The surface covered by this nanobody lies across several helices of a HEAT repeat domain-containing protein from Streptomyces. It runs from a charged patch around Asp18, Asp22 and Glu59, through a largely nonpolar stretch at Pro95, Tyr96 and Ala99, to Asp123, Arg126 and Glu127.

The target sequence: MESAWEELNGSHAGRRRDLCLDAVGDVLETGRLTASEAERAVERLIGIAVCDEDHWVRESALHAVCTASTHYALPYRVVEPLAVGVDAFEPLLLPYVLAILGCTHDQAALPAVERFLQHSSPDVRREAEEAVSELHWSRGSARPTAP

The starting nanobody: QVQLQESGGGLVQAGGSLRLSCAASGSIRRINAGGWYRQAPGKEREFVAGISSRGTTEYADSVKGRFTISRDNAKNTVYLQMNSLKPEDTAVYYCAVSSRFSMSGYTDSEDFYNYWGQGTQVTVSS

This is the structural model for those sequences.
């Protein structure tokens, strides 16, 4: 983990910063971090996803957060900046954001996700539907059958 | 030039095994979903196996229990392990990849995939 962060910070000229973020995602995928360590890493990744100008750096950051969402219980407060800034993500990135919000299993995410149920992109609509389904399961409902 | 390169095809006796590999090249940054399709002579191309971004797998009924799809993100490669091969498995096998993220994915839908390989021949002799 630390070597990926160090490489990211020391290598802006011509280095593949997105690959450094993918390495952070690989560490998250192991499930070996404490919940506190994973939340701190996710907060850094979300900051990058919201603020960076490079599409592929933003994509790698969001992908790493999605990976963390399947291995750790991320509370809504940690991912809230994605919901607040949801309109700033282009359609190719929205499926990542919607998946992250759905994986919180927190009804607070529902307003941001529901806005995309009628999006012009089929990929965005599909992930919005999955995220709504995930959020309803947090109430103890049986999981719906696959579409 | 080639974005997906399949390998591992060939001739094998019934009951044998083959492992197909599909390596994605530099213009494909990430395999968010992978799939394998096959086409026998005179037939339409059919779904064989798919693996989603989350790692969820799906198989055609004709191959369940015999074939296993997997993915190695570090090598940017999708695999198909084919065991207990039958003559009816004889076909050209195509790798398909989506760079688009989907948590559940429609891995058995051809229009989900935006990159396709050239195909590799698998021939199973009786």
């Amino acid at each position: 983990m630390e070597s990926a962060w160090e490489e990211l910070n020391g290598s802006h000229a011509g280095r593949r910063r997105d690959l450094c973020l993918d390495a952070v995602g690989d560490v998250l995928e192991t499930g070996r971090l404490t919940a506190s360590e994973a939340e701190r890493a996710v907060e850094r990744l979300i900051g990058i996803a919201v603020c960076d100008e490079d599409h592929w750096v933003r994509e790698s950051a969001l992908h790493a957060v999605c990976t963390a969402s399947t291995h750790y219980a991320l509370p809504y407060r940690v991912v809230e900046p994605l919901a607040v800034g949801v309109d700033a993500f282009e359609p190719l990135l929205l499926p990542y954001v919607l998946a992250i919000l759905g994986c919180t299993h927190d009804q607070a995410a529902l307003p941001a996700v529901e806005r995309f149920l009628q999006h012009s992109s089929p990929d965005v609509r599909r992930e919005a539907e999955e995220a709504v389904s995930e959020l309803h399961w947090s109430r103890g409902s049986a999981r719906p059958t696959a579409p | 030039q080639v974005q997906l390169q399949e390998s591992g095809g060939g001739l094998v006796q019934a009951g044998g095994s083959l492992r197909l590999s599909c390596a994605a090249s530099g213009s494909i940054r990430r395999i968010n979903a992978g799939g394998w399709y096959r086409q026998a002579p005179g037939k339409e191309r059919e779904f064989v196996a798919g693996i989603s971004s989350r790692g969820t797998t799906e198989y055609a009924d004709s191959v369940k229990g015999r074939f296993t799809i997997s993915r190695d993100n570090a090598k940017n490669t999708v695999y198909l392990q084919m065991n207990s091969l039958k003559p009816e498995d004889t076909a050209v096998y195509y790798c398909a990849v989506s760079s688009r993220f989907s948590m559940s994915g429609y891995t058995d839908s051809e229009d989900f995939y935006n990159y396709w390989g050239q195909g590799t021949q698998v021939t199973v002799s009786s």

Residues are numbered sequentially along each chain, without an antibody numbering scheme. All structures and binding effects here are computed predictions, not measurements. Each round mutates the incumbent, the best design so far, and the mutations are kept only if the variant displaces it. Mutated residues belong to the binder, and the partners they touch belong to the target.

Round 1 tests R100S/Y106S in CDR3, where Arg100 forms a salt bridge with Asp123 and Tyr106 rests against Arg126. With these mutations, the binder is predicted to rank alongside the incumbent, which stays. The pose shifts, Ser100 only grazes Asp123, and Ser106 has no stable partner, suggesting that neither original contact is essential.

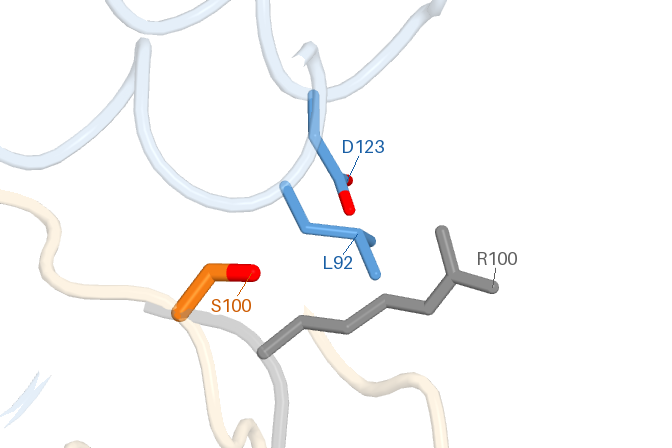
R100S near Leu92 and Asp123, with the old side chain gray, the new one orange and target residues blue. Only one of the repeated predictions is pictured each time, with dashes for its possible hydrogen bonds; the text counts only contacts that most of the models share.

Round 2 tries M103E/Y106L. Met103 packs against Thr70 and Ala99, and its backbone hydrogen-bonds to Glu127; Tyr106 lies on Arg126. Think of this pair as a predicted downgrade to binding. No reliable pose emerges, though a new carboxylate beside Glu127 could plausibly be repelled.

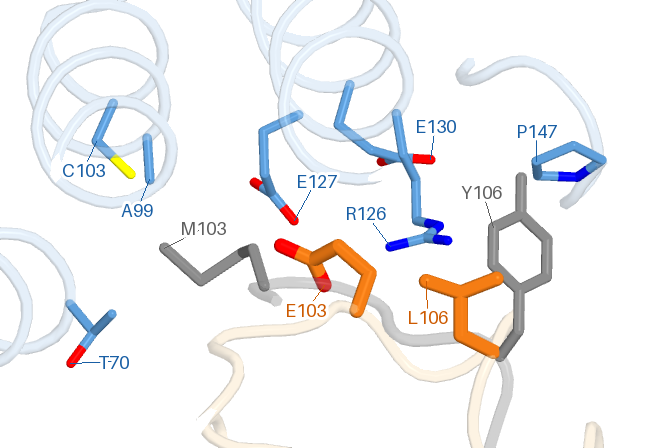
M103E/Y106L laid onto the earlier pose, near Ala99, Arg126 and Glu127.

Round 3 makes R29L/R54K. In CDR1, Arg29 pairs with Asp18 and Glu59, packs on Trp56 and hydrogen-bonds to Ser60, while Arg54 in CDR2 only brushes the target. The variant is expected to bind far less avidly than the incumbent. Its placement is uncertain, but leucine's inability to form salt bridges is a reasonable suspect.

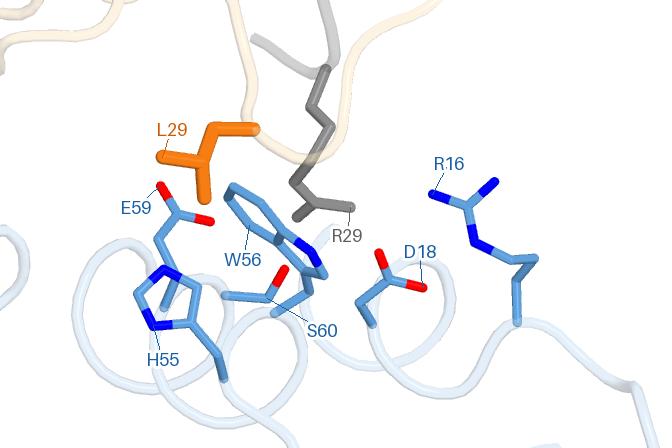
R29L laid onto the earlier pose, near Asp18, Trp56 and Glu59.

Round 4 introduces F101R/F112V. Phe101 nestles among Cys66, Pro95, Tyr96 and Ala99, whereas Phe112 scarcely reaches Arg126. Predicted binding deteriorates sharply. The model finds no convincing pose, perhaps because a charged arginine is poorly suited to the ring's nonpolar surroundings.

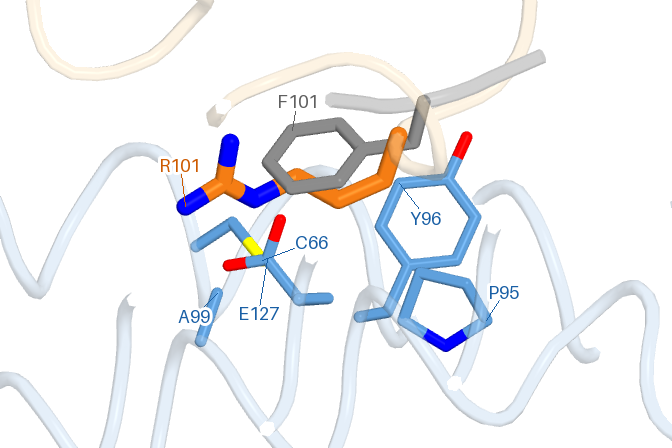
F101R among Cys66, Pro95, Tyr96 and Ala99.

Round 5 substitutes two tyrosines, R30Y/M103Y. Arg30 forms salt bridges with Asp22 and Glu59 and hydrogen bonds with Ser60 and His63; Met103 touches Thr70, Ala99 and Glu127. In summary, the prediction is a major setback. With no dependable pose, either lost charge at 30 or added bulk at 103 could be responsible.

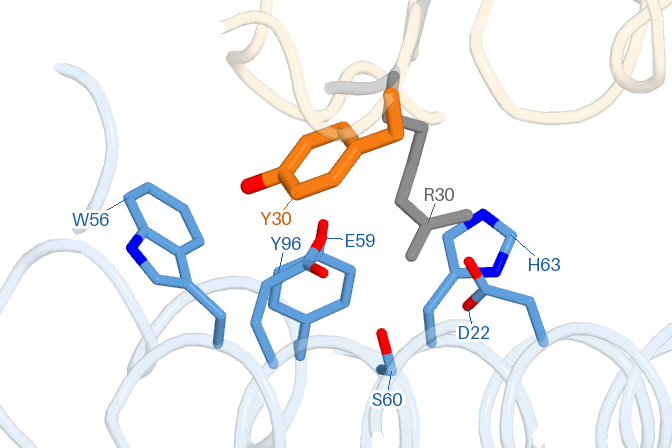
R30Y laid onto the earlier pose, near Asp22, Glu59 and His63.

Round 6 tests R100M/F112R, replacing the arginine paired with Asp123 and the phenylalanine at the edge of Arg126. With these mutations, the binder is predicted to rank far above the incumbent, and it takes over. Met100 packs on Leu92, Pro95 and Asp123, and Arg112 lies against Arg126 despite their like charges. Elsewhere, the binder's Met103 gains Glu134, while its Ser104 and Tyr106 lose their packing on Glu130 and Arg126. Nonpolar packing at 100 may be worth more than the salt bridge, although the two mutations cannot be judged separately.

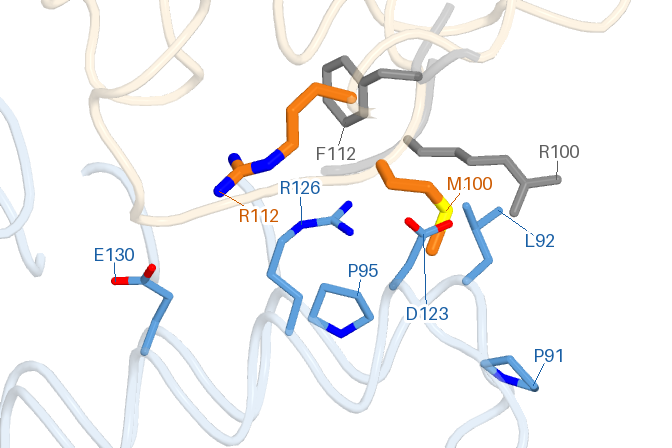
R100M/F112R with Leu92, Pro95, Asp123 and Arg126.

Round 7 tries G105S/R112D. Gly105 shares a backbone hydrogen bond with Thr145 in the target's tail, and Arg112 rests on Arg126. Think of these mutations as an expected downgrade to binding. Neither new residue holds a contact, and the binder's Tyr106 leaves Pro147, its partner in the incumbent. Aspartate complements Arg126 in charge but may be too short to reach it.

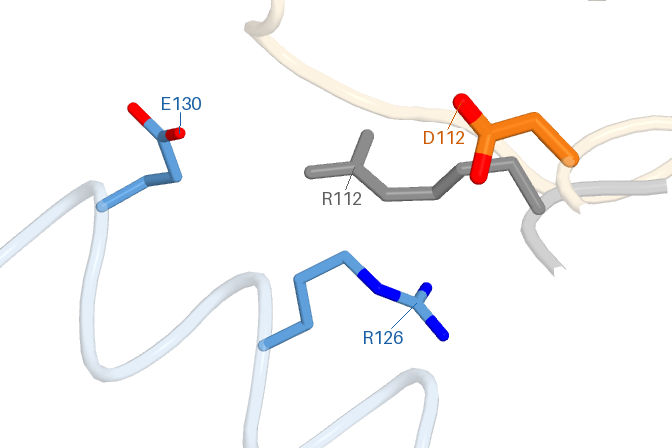
R112D near Arg126 and Glu130.

Round 8 makes E58Y/S104H at the periphery, where Glu58 grazes Pro147 and Ser104 grazes Glu130 and Thr145. The variant is predicted to bind less avidly than the incumbent. Yet Tyr58 packs on Thr145 and Ala146, and His104 on Glu130, so the contacts do not explain the decline.

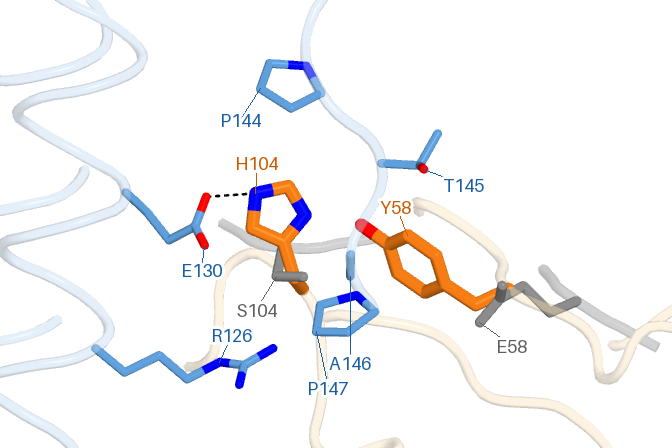
E58Y/S104H near Glu130, Thr145 and Ala146.

Round 9 introduces F101L/S102D. Phe101 occupies the patch around Pro95 and Tyr96, and Ser102 hydrogen-bonds to Glu127. Computed binding falls steeply, and no trustworthy pose remains. Leucine may cover the patch less fully than a ring, and aspartate would set one negative charge against another.

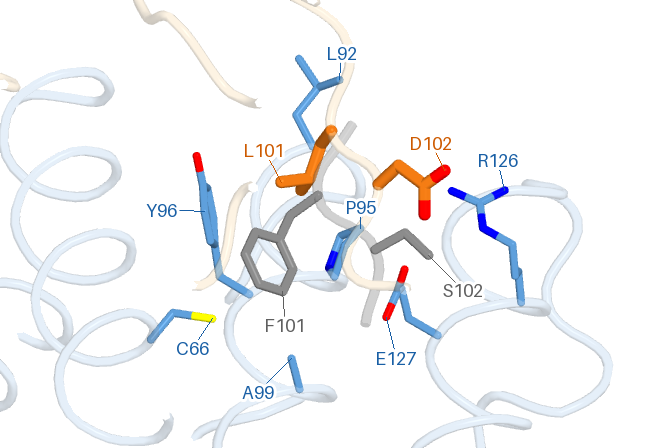
F101L/S102D near Pro95, Tyr96, Ala99 and Glu127.

Round 10 tests M103P/R112F. Met103 packs on Ala99 and Glu134 and bonds to Glu127 through its backbone; Arg112 contacts Arg126. The predicted result is a severe setback. The pose is unresolved, but proline lacks the backbone NH that a hydrogen bond to a carboxylate requires. Restoring Phe112 may also undo part of the earlier gain.

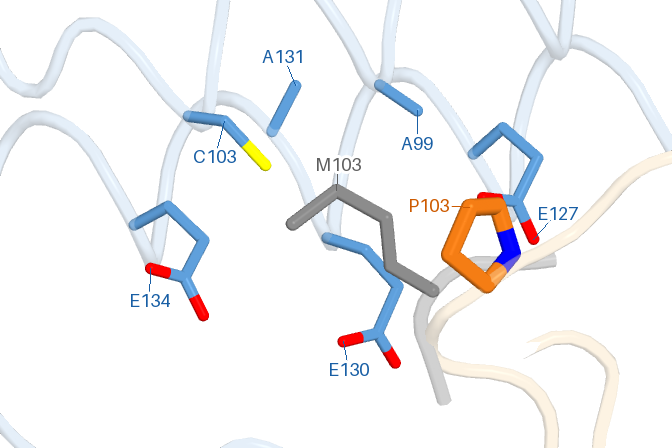
M103P laid onto the earlier pose, near Ala99, Glu127 and Glu134.

Round 11 tries N32Q/Y106R. Asn32 hydrogen-bonds to Tyr96, and Tyr106 leans on Pro147. With this pair, the binder is expected to rank below the incumbent. Gln32 and Arg106 keep the same partners, leaving no evident cause.

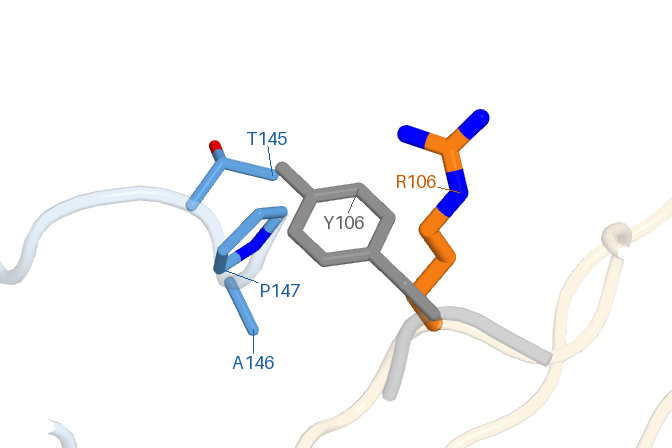
Y106R near Thr145, Ala146 and Pro147.

Round 12 makes N32V/E58L, changing the asparagine bonded to Tyr96 and the glutamate that skims Pro147. Think of it as a large downgrade to modelled binding. The binder cannot be placed with confidence. Valine's side chain cannot hydrogen-bond to Tyr96, which may matter, although the change at 58 could contribute.

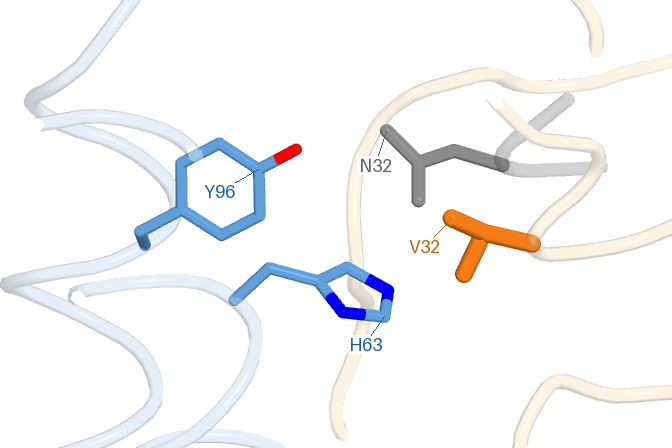
N32V near His63 and Tyr96.

Round 13 introduces R30H/R54P. Arg30 engages Asp22, Glu59 and His63, and Arg54 now hydrogen-bonds to Thr145. The variant is expected to bind less avidly than the incumbent. In a shifted pose, His30 hydrogen-bonds to Asp22 and Glu59, Pro54 packs on Thr70, and the binder's Tyr106 and Arg112 lose their packing. A mostly neutral histidine probably makes an incomplete substitute for arginine between two acids.

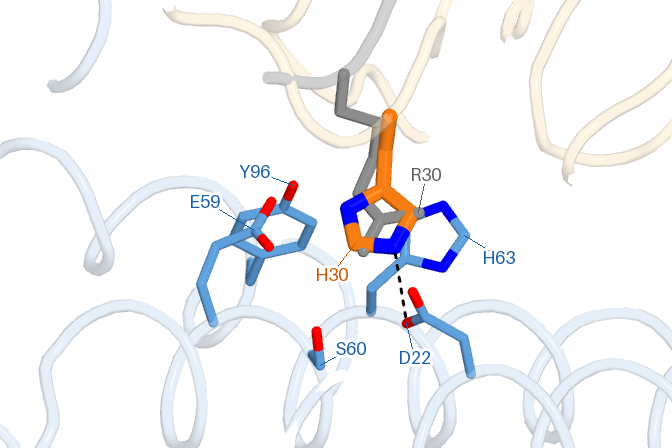
R30H among Asp22, Glu59, Ser60 and His63.

Round 14 tests S104R/G105R. Ser104 lightly touches Glu130 and Thr145, and Gly105 bonds to the Thr145 backbone. Predicted binding deteriorates greatly, with no credible pose. Despite the acids nearby, two long side chains may crowd the loop, which may also need glycine's flexibility.

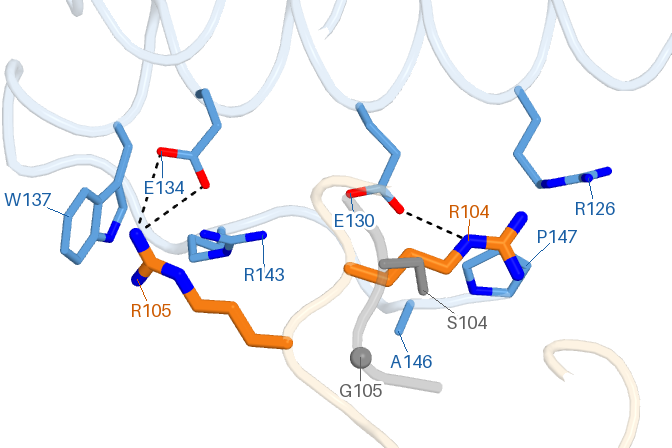
S104R/G105R near Arg126, Glu130 and Glu134.

Round 15 tries R29N/R30W. Arg29 contacts Asp18 and Trp56, while Arg30 contacts Asp22, Glu59 and His63. In summary, a large setback is predicted. The model settles on no firm pose, plausibly because both positive charges facing the acidic patch are gone.

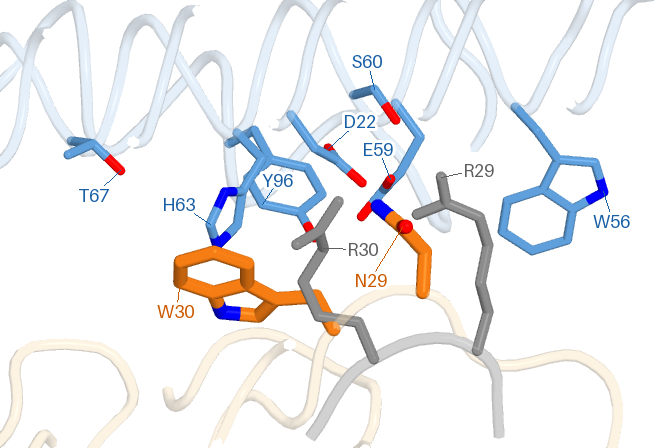
R29N/R30W laid onto the earlier pose, near Asp22, Trp56 and Glu59.

Round 16 makes M100V/M103T. Met100 packs on Leu92, Pro95 and Asp123; Met103 touches Ala99 and Glu134 and bonds to Glu127 through its backbone. With these mutations, the binder is predicted to rank well above the incumbent, and it takes that place. Val100 packs only on Asp123, and the binder's Tyr106 leaves Pro147, but Thr103 keeps the backbone bond to Glu127 and adds a side-chain hydrogen bond. That bond may help, as may the stiffness of two β-branched residues; neither mutation is tested alone.

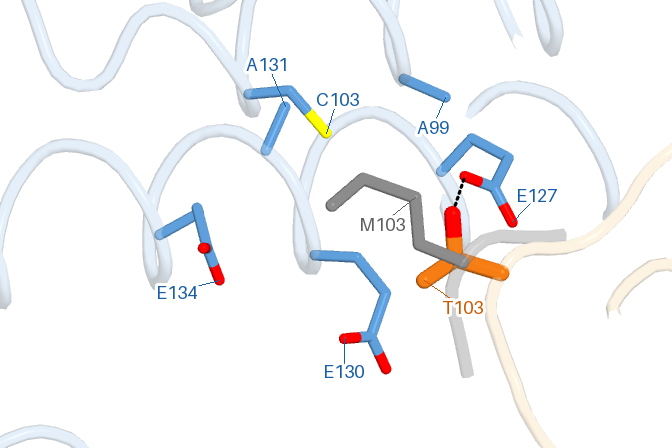
M103T near Ala99, Glu127 and Glu134.

Round 17 introduces S27M/R54I. Ser27 skims Trp56, and Arg54 now rests on Thr70. Think of the pair as a steep downgrade to predicted binding. Both replacements keep those contacts, while Pro95 passes from the binder's Phe101 to its Val100. Such small changes do not account for so large a loss.

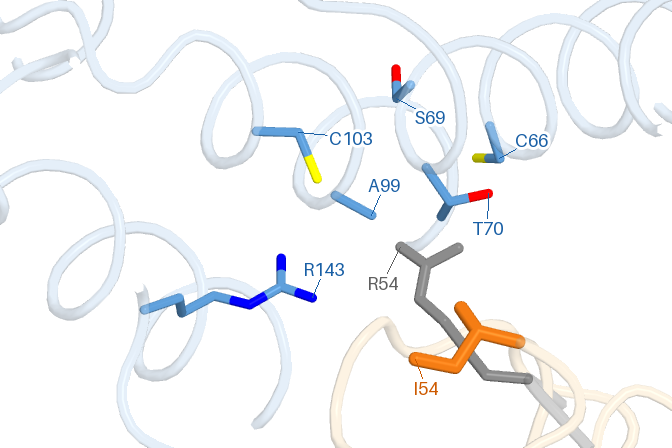
R54I near Cys66, Ser69 and Thr70.

The best design overall comes from round 16 and carries R100V/M103T/F112R. Its interface is modelled confidently, and it is predicted to bind far better than the starting nanobody.

Its sequence: QVQLQESGGGLVQAGGSLRLSCAASGSIRRINAGGWYRQAPGKEREFVAGISSRGTTEYADSVKGRFTISRDNAKNTVYLQMNSLKPEDTAVYYCAVSSVFSTSGYTDSEDRYNYWGQGTQVTVSS

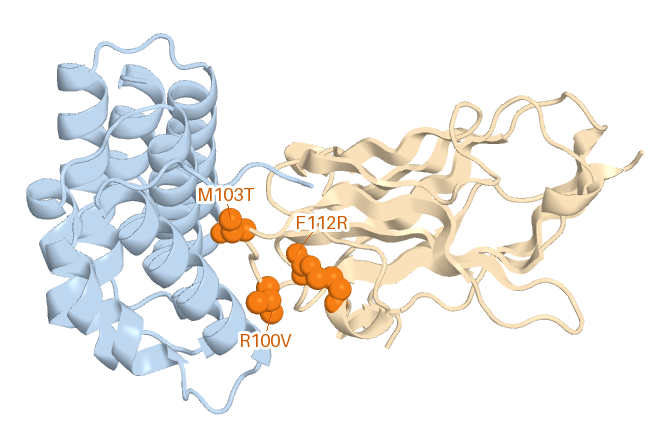
The final complex, with the target pale blue, the binder pale orange and side chains that differ from the start as orange spheres.

The predictions favor arginines at binder positions 29 and 30, facing the target's Asp18, Asp22 and Glu59, and a phenylalanine at 101 against Cys66, Pro95, Tyr96 and Ala99. They also favor asparagine at 32 to hydrogen-bond with Tyr96, a nonpolar residue such as valine at 100, and threonine at 103, whose backbone and hydroxyl both engage Glu127. Arginine at 112 accompanies the gains despite the neighboring Arg126, and every variant tried that replaces the binder's Arg54 is predicted to fare worse.

Because the mutations come in pairs, each preference is an inference. The modelled results argue against removing the CDR1 charges, placing acids at 102 or 103, putting proline or tyrosine at 103, and enlarging Ser104 or Gly105. Added contacts with the target's tail bring no predicted benefit by themselves.